# A minibinder against a stress-response A/B barrel protein, substitution by substitution

The starting design was a 66-residue minibinder that laid two helices against a largely helical face of its target, a stress-response A/B barrel domain-containing protein from Microbotryomycetes. All structures and binding outcomes here were computed rather than measured.

Target sequence: MGLITHIVSFTYAPTVSSSEKHLIASSFLALKERCALPKDFYANTQAEAESDEARVEGETLDGGRYIVECSGGCNNSPEGFSRGFEHTFILTFRNKQERDYYLDRDPAHQAFKEMLGGKLADDGKSKLIGVWVFDFEAGVFE

Starting binder: GFYPKYTRAEAKAILEFAIGFFVEFYAELKRMGASEEELRAAAEEYREIIQRFKDRYEAVKRGELQ

This is the structural model for those sequences.
């Protein structure tokens, strides 16, 4: 199984200042240091896959950091094909299970997303008006 | 498919990370020279967000959110 690349691009709401965009980006990059697996992550995941009745109760966070790489930057492409996206972040995960945990359960990532007000503004409180996401497994094109 | 509801440990961790993000965000605004008005506005905005995390955590502890 190859590494999983997760690419995310943001378009910010008009009310978000340049200083706030920078701080949001810094907070995104800090996820590499803050995201950690729960204790016994692979044991619990395997049990859930094999039997609903054998599910392991509750987890504590001490399974270690798992984001292999997290980088990002402000768009500086002059070609005009960026579709209005302002910042892009690229994360690398060891496998699909850790990527899925990041997307769906990781409390540091969850807190980050909720402080942005969700994916898109339905009530005008979101910091983002556009999000683009693309994931792939290295070397897999089919 | 929806993910399971948060456990008590997860709800607590989310609250703690949210507080940590605000503390760092506020400190950076100060270092960047934000005015007292800008700092107050940031604190007001995030106070409501943090309160929602607190309410969620308390509800999970009481068993009102499963």
């Amino acid at each position: 199984m190859g590494l999983i690349t997760h690419i995310v691009s943001f378009t910010y709401a008009p009310t978000v200042s340049s200083s706030e965009k920078h701080l949001i980006a810094s907070s995104f990059l800090a996820l590499k240091e803050r995201c950690a697996l729960p204790k016994d992550f692979y044991a619990n995941t395997q049990a859930e896959a094999e039997s609903d009745e054998a599910r392991v109760e509750g987890e504590t966070l001490d399974g270690g950091r798992y984001i292999v790489e997290c980088s990002g930057g402000c768009n500086n492409s002059p070609e005009g094909f960026s579709r209005g996206f302002e910042h892009t972040f690229i994360l690398t995960f060891r496998n699909k299970q850790e990527r899925d945990y990041y997307l769906d359960r990781d409390p540091a990532h969850q807190a980050f997303k909720e402080m942005l007000g969700g994916k898109l503004a339905d009530d005008g409180k979101s910091k983002l008006i556009g999000v683009w996401v693309f994931d792939f497994e290295a070397g897999v094109f089919e | 498919g929806f993910y399971p509801k948060y456990t008590r440990a997860e709800a607590k961790a989310i609250l703690e990370f949210a507080i940590g993000f605000f503390v760092e965000f506020y400190a950076e605004l100060k270092r960047m020279g934000a005015s007292e008005e800008e700092l107050r506005a940031a604190a007001e905005e995030y106070r409501e967000i943090i309160q929602r995390f607190k309410d969620r955590y308390e509800a999970v502890k009481r068993g009102e959110l499963q």

The binder's first helix made most of the contact. At one end, Glu10 paired with target Arg105, and Ala13, Ile14 and Phe17 gathered around target Pro107. In the middle, Phe21 sat among target Ser27, Arg34, Ala111, Phe112 and Met115. Further along, Phe25, Glu28, Leu29 and Met32 lined up against target Leu23. From the second helix, Glu45 and Arg56 formed salt bridges with target Lys127 and Glu114, respectively.

Each step made one substitution in the template, meaning the best binder so far, and was judged against it.

## 1. Glutamate 10 to tryptophan

After glutamate 10 was changed to tryptophan, the binder was predicted to hold the target more loosely than the template did. Glu10 had formed a salt bridge with target Arg105, and the variant could not be placed reliably. Trading that charge for a bulky indole may have disturbed the fit. The template kept glutamate.

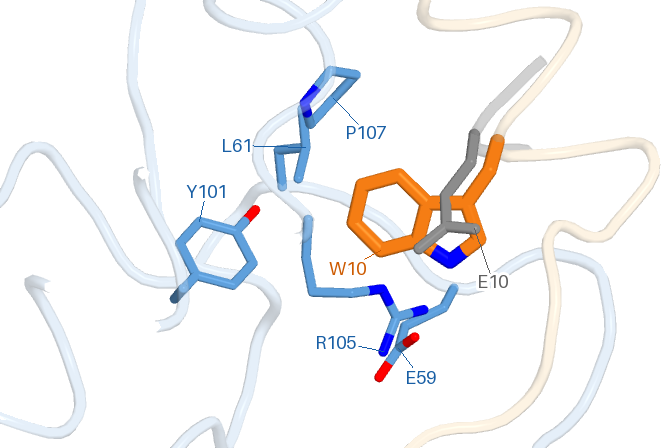
Glutamate 10 to tryptophan, with the old side chain gray, the new one orange, and target residues including Arg105 and Pro107 blue. These views use one predicted model apiece and draw its polar contacts as dashes; the description keeps to bonds found in a majority of the models.

## 2. Phenylalanine 17 to tryptophan

With phenylalanine 17 changed to tryptophan, binding was expected to weaken. Phe17 had rested on target Pro107 and Ala108, whereas the variant had no dependable docking. That surface probably accommodated a single ring better than a fused pair, and phenylalanine stayed.

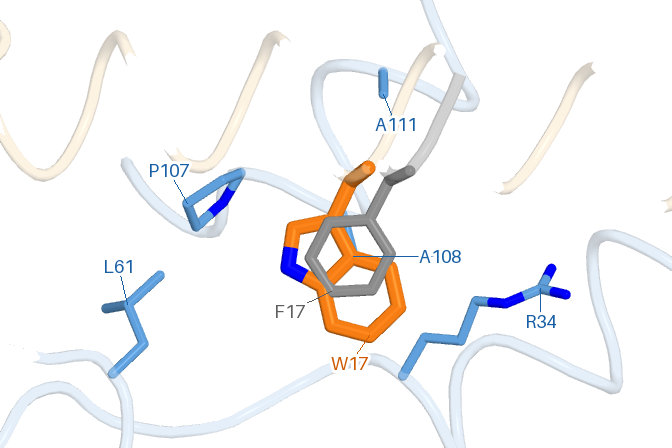
Phenylalanine 17 to tryptophan, with target Arg34, Pro107 and Ala108.

## 3. Phenylalanine 21 to threonine

The predicted outcome for phenylalanine 21 to threonine was a loss. The ring had bridged two target helices, from Ser27 and Arg34 across to Ala111, Phe112 and Met115. Threonine was presumably too short to fill that space, although the variant's placement was uncertain. It was set aside.

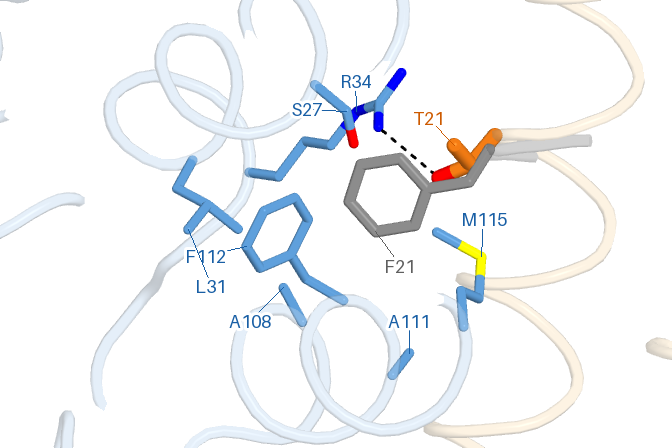
Phenylalanine 21 to threonine, with target Ser27, Arg34, Phe112 and Met115.

## 4. Tyrosine 3 to isoleucine

For tyrosine 3 to isoleucine, the computed verdict was essentially no change. Neither side chain made lasting contact with the target from this spot in the N-terminal loop, and the template stood.

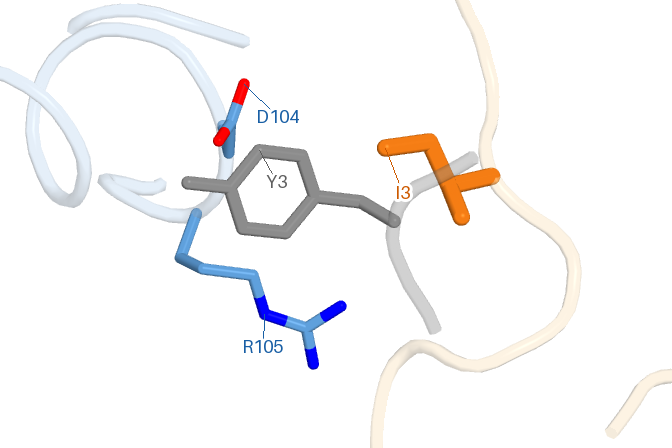
Tyrosine 3 to isoleucine, with target Asp104 and Arg105 and the old binder superposed on the new pose.

## 5. Phenylalanine 25 to asparagine

After phenylalanine 25 became asparagine, the modelled binder held on more tightly than the template. The ring had lain against target Glu20 and Leu23; asparagine kept the leucine contact and hydrogen-bonded to target Ser27. A small amide probably suited this partly polar patch better.

Elsewhere, binder Phe22 came onto target Met115 as binder Tyr46 left it, and binder Met32 exchanged target Leu23 for target His22. This variant became the template.

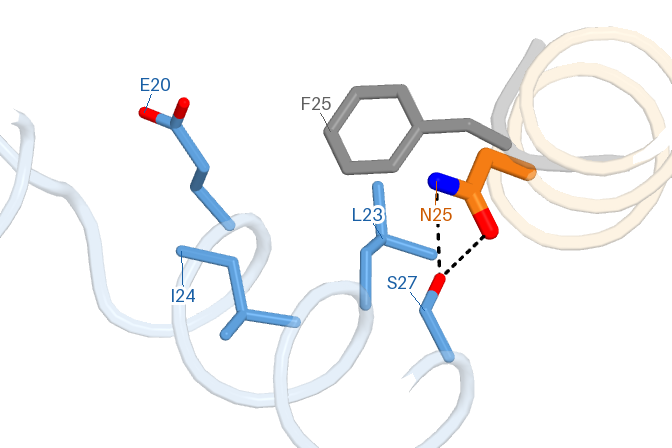
Phenylalanine 25 to asparagine, with target Glu20, Leu23 and Ser27.

## 6. Tyrosine 46 to isoleucine

With tyrosine 46 changed to isoleucine, binding was predicted to weaken sharply. Tyr46, on the second helix, had only grazed target Leu23, so its contacts did not explain the loss, and the variant gave no trustworthy complex. The ring may have helped brace the binder's own helices. Tyrosine was retained.

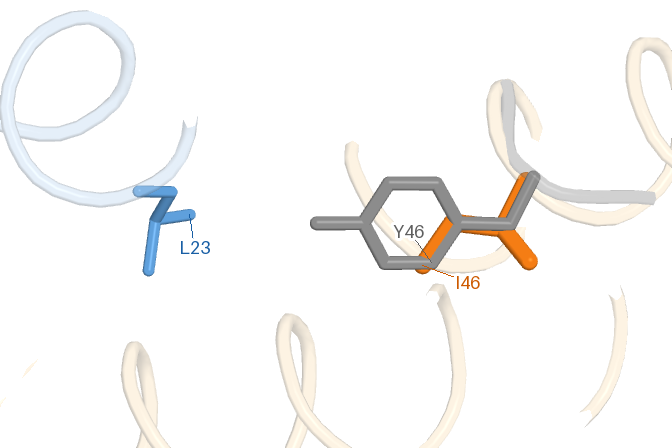
Tyrosine 46 to isoleucine, with target Leu23 and the variant superposed on the earlier design's pose.

## 7. Tyrosine 6 to methionine

Against the template, tyrosine 6 to methionine was a large predicted loss. From the N-terminal loop, Tyr6 had both leaned on target Gln110 and hydrogen-bonded to it. Methionine has neither the ring nor the hydroxyl, which may be why no convincing arrangement emerged. The substitution was dropped.

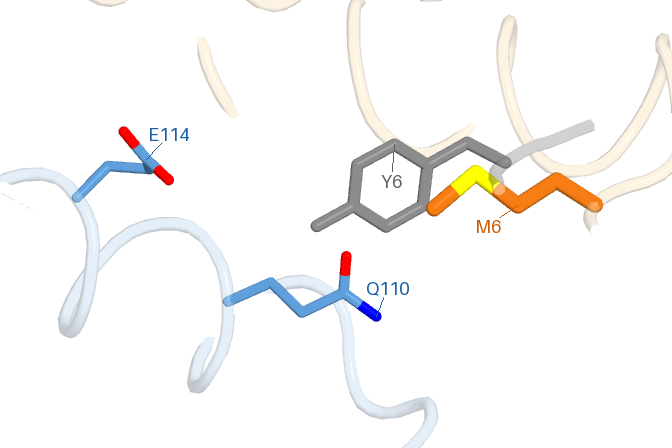
Tyrosine 6 to methionine, with target Gln110 and Glu114.

## 8. Glutamate 45 to valine

For glutamate 45 to valine, the computed verdict was severe impairment. Glu45 had paired with target Lys127 while lying near the like-charged target Glu20, and the variant could not be docked with confidence. The salt bridge may have outweighed the repulsion, or valine may have sat poorly in the helix. Glutamate stayed.

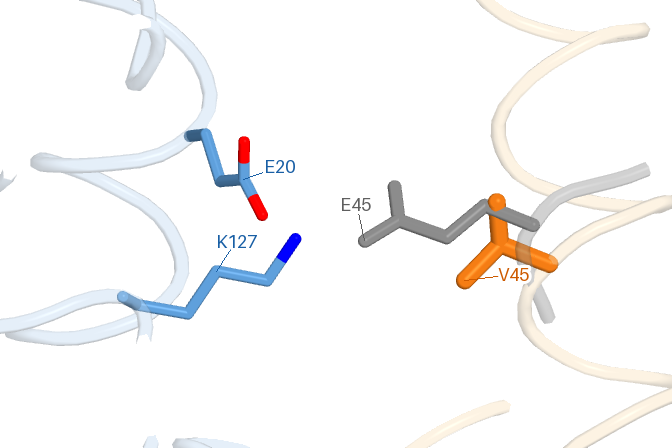
Glutamate 45 to valine, with target Glu20 and Lys127.

## 9. Phenylalanine 22 to threonine

After phenylalanine 22 became threonine, the binder was predicted to hold far more tightly than the template. The ring had pressed on target Met115 from the first helix, whereas threonine merely brushed it. No new contact accounted for the gain; perhaps removing bulk let the helix seat more comfortably. Thr22 joined Asn25 in the template.

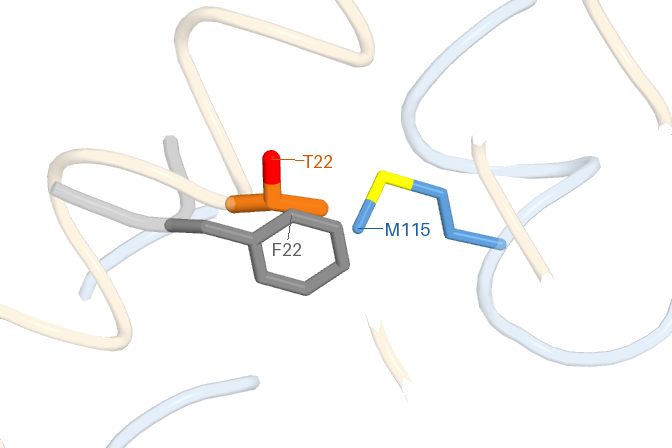
Phenylalanine 22 to threonine, with target Met115.

## 10. Arginine 52 to leucine

With arginine 52 changed to leucine, binding was expected to stay about the same. Arg52 had reached from the second helix to hydrogen-bond with the backbone of target Leu120, and leucine found no regular partner. That bond apparently contributed little. The template was unchanged.

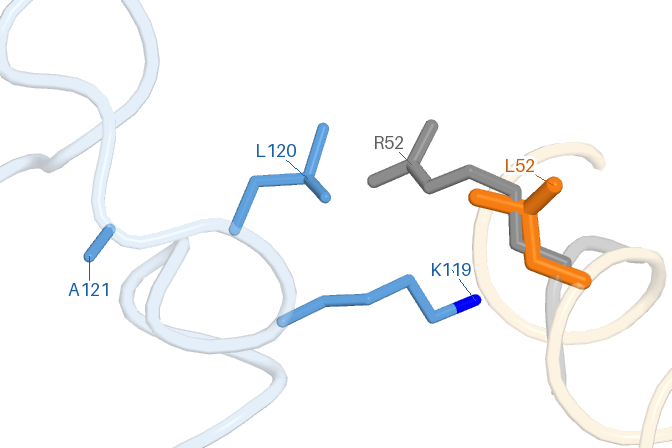
Arginine 52 to leucine, with target Lys119, Leu120 and Ala121.

## 11. Methionine 32 to threonine

The predicted result of methionine 32 to threonine was a loss. At the far end of the first helix, Met32 had touched target Ser19 and His22. Threonine kept neither contact, probably for lack of reach, and was not carried forward.

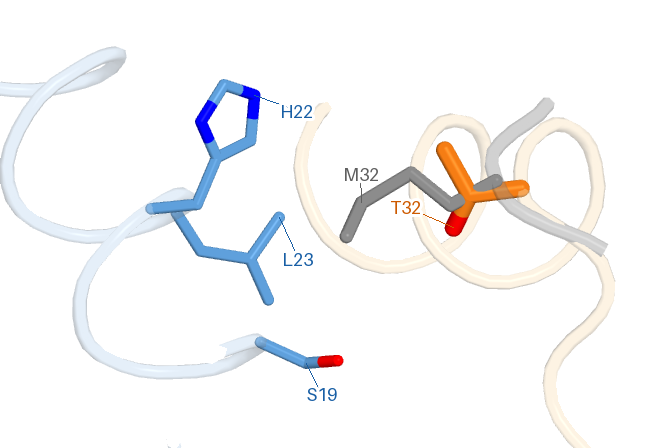
Methionine 32 to threonine, with target Ser19, His22 and Leu23.

## 12. Phenylalanine 53 to leucine

For phenylalanine 53 to leucine, the computed verdict was improvement. In the template, this second-helix ring had contacted target Ala111, Glu114, Met115 and Leu120. Leucine kept only the Glu114 contact, but binder Tyr46 and Ile49 now settled onto target Met115, suggesting that the smaller side chain made room for its neighbours. Leu53 entered the template.

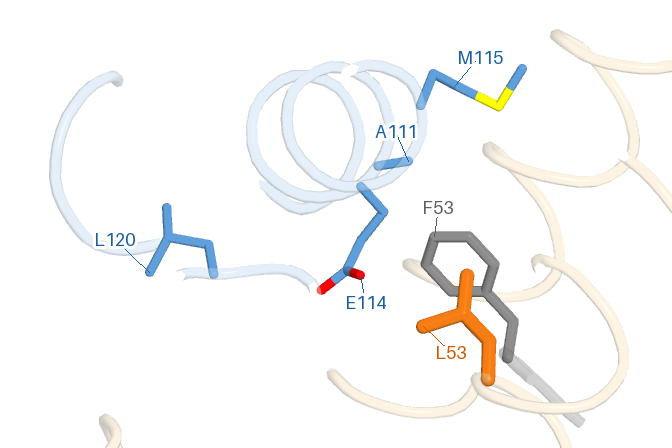
Phenylalanine 53 to leucine, with target Ala111, Glu114, Met115 and Leu120.

## 13. Arginine 52 to asparagine

After arginine 52 became asparagine, the modelled binder held about as tightly as the template. By now Arg52 formed salt bridges with target Glu114 and Asp123, while asparagine engaged nothing consistently. Ion pairs near solvent often yield little net energy, which could explain the tolerance. Arginine remained.

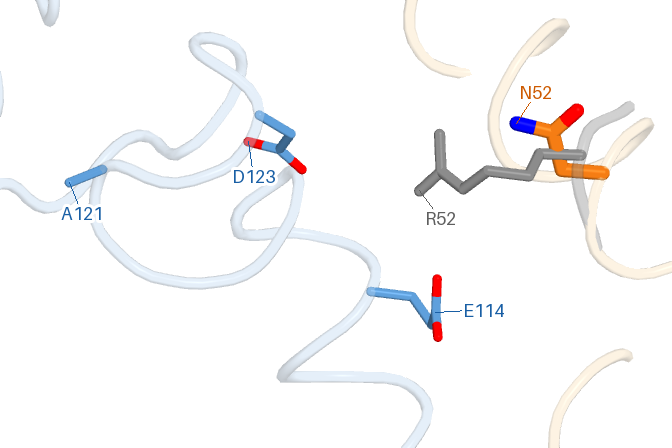
Arginine 52 to asparagine, with target Glu114, Ala121 and Asp123.

## 14. Valine 23 to arginine

With the binder's valine 23 changed to arginine, binding was predicted to remain much the same. Although this position lay on the first helix, neither residue had a persistent partner on the target. The template kept valine.

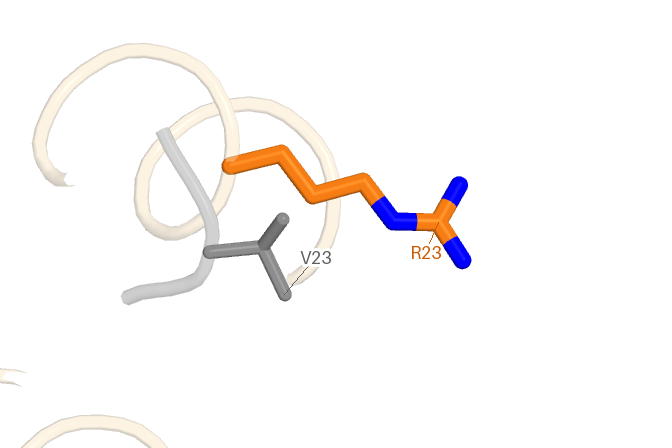
Valine 23 to arginine, with no target residue near enough to be drawn.

## 15. Glutamate 24 to aspartate

Compared with the template, glutamate 24 to aspartate was a predicted wash. Glu24 had skimmed target Arg34 from the first helix; aspartate formed a salt bridge with it, and binder Phe17 picked up target Leu61. The added contacts brought no evident benefit, so the template stood.

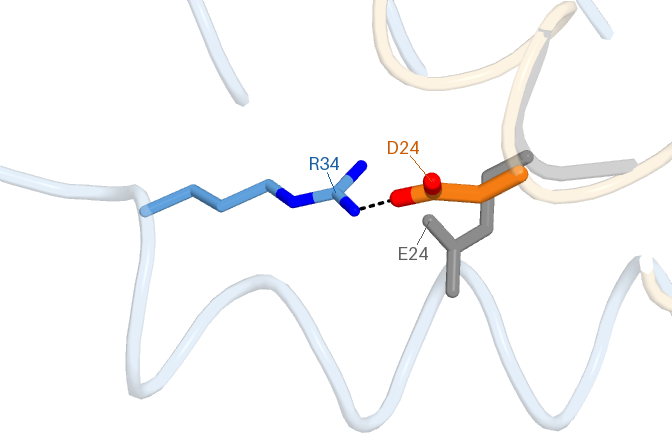
Glutamate 24 to aspartate, with target Arg34.

## 16. Threonine 22 to isoleucine

For threonine 22 to isoleucine, the computed verdict was no appreciable change. Both residues now rested on target Met115. In the variant, binder Phe17 also reached target Leu61, and binder Arg52 hydrogen-bonded to the backbone of target Glu114. Threonine's advantage over phenylalanine therefore probably came from its size rather than its hydroxyl. Threonine stayed.

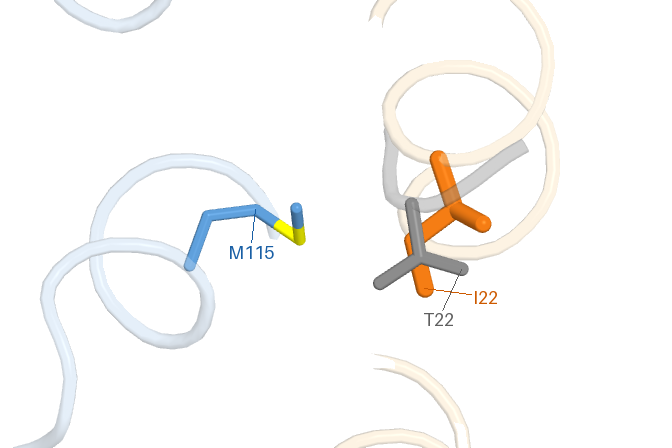
Threonine 22 to isoleucine, with target Met115.

## 17. Isoleucine 14 to glutamine

After isoleucine 14 became glutamine, the binder's predicted hold roughly matched the template's. Glutamine kept the contacts with target Pro107 and Gln110 but lost target Ala111, while binder Phe17 gained target Leu61. Glutamine's methylene groups may have supplied enough of the packing. Isoleucine was retained.

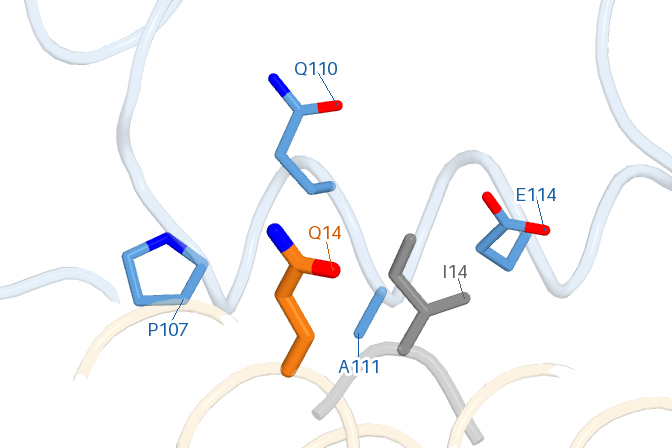
Isoleucine 14 to glutamine, with target Pro107, Gln110 and Ala111.

## 18. Glutamate 10 to tyrosine

With glutamate 10 changed to tyrosine, binding was expected to stay about level. The salt bridge gave way to packing against target Arg105 and Pro107. The binder also shifted, bringing its Pro4 onto target Arg105 and its Phe17 onto target Leu61. Tyrosine apparently made up for the lost charge where tryptophan had not. The template was unchanged.

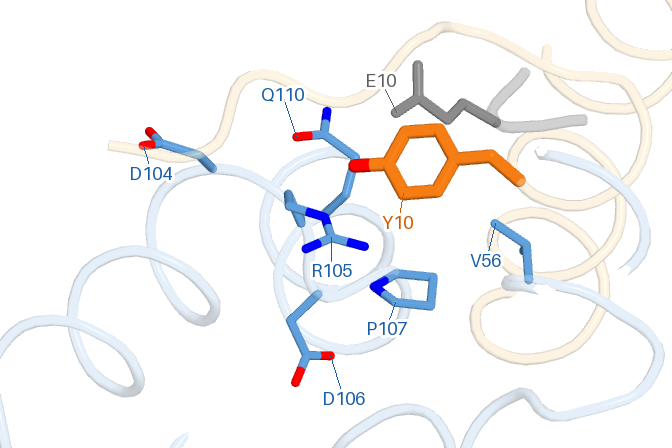
Glutamate 10 to tyrosine, with target Arg105, Pro107 and Gln110.

## The best design

The best design came from step 12 and combined phenylalanine 25 to asparagine, phenylalanine 22 to threonine and phenylalanine 53 to leucine. It was predicted to bind far better than the starting design, and its interface was modelled with confidence.

Final binder: GFYPKYTRAEAKAILEFAIGFTVENYAELKRMGASEEELRAAAEEYREIIQRLKDRYEAVKRGELQ

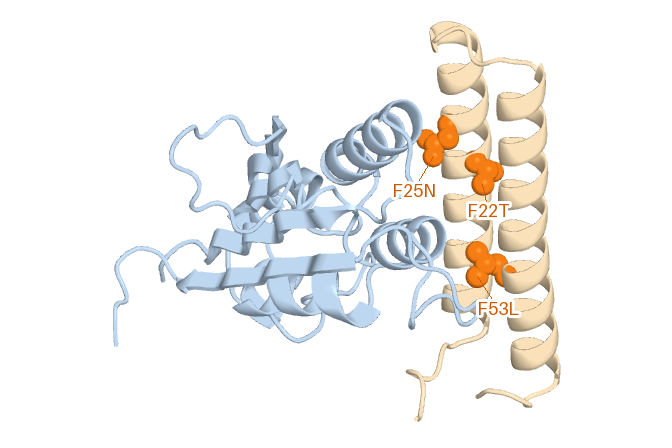
The whole final complex, with the target pale blue, the binder pale orange and the side chains that differ from the start as orange spheres.

## What this target wants from a binder

The predictions favored a first helix anchored by Phe17 on target Pro107 and Ala108, and by Phe21 between the target's helices. Around these they favored a small polar residue at binder position 25, hydrogen-bonding to target Ser27, and side chains smaller than phenylalanine near target Met115: threonine or isoleucine at 22 and leucine at 53. They also supported keeping Tyr6 against target Gln110, the long Met32 against target Ser19 and His22, Glu45 opposite target Lys127, and the ring of Tyr46, though each was tested against only one alternative.

Binder positions 3, 14, 23, 24 and 52 tolerated what was tried, and position 10 accepted glutamate or tyrosine. The predictions argued against tryptophan at 10 or 17, against shortening 21 or 32, and against phenylalanine at 22, 25 or 53. Overall, they favored side chains sized to their sites, and extra contacts alone did not reliably improve predicted binding.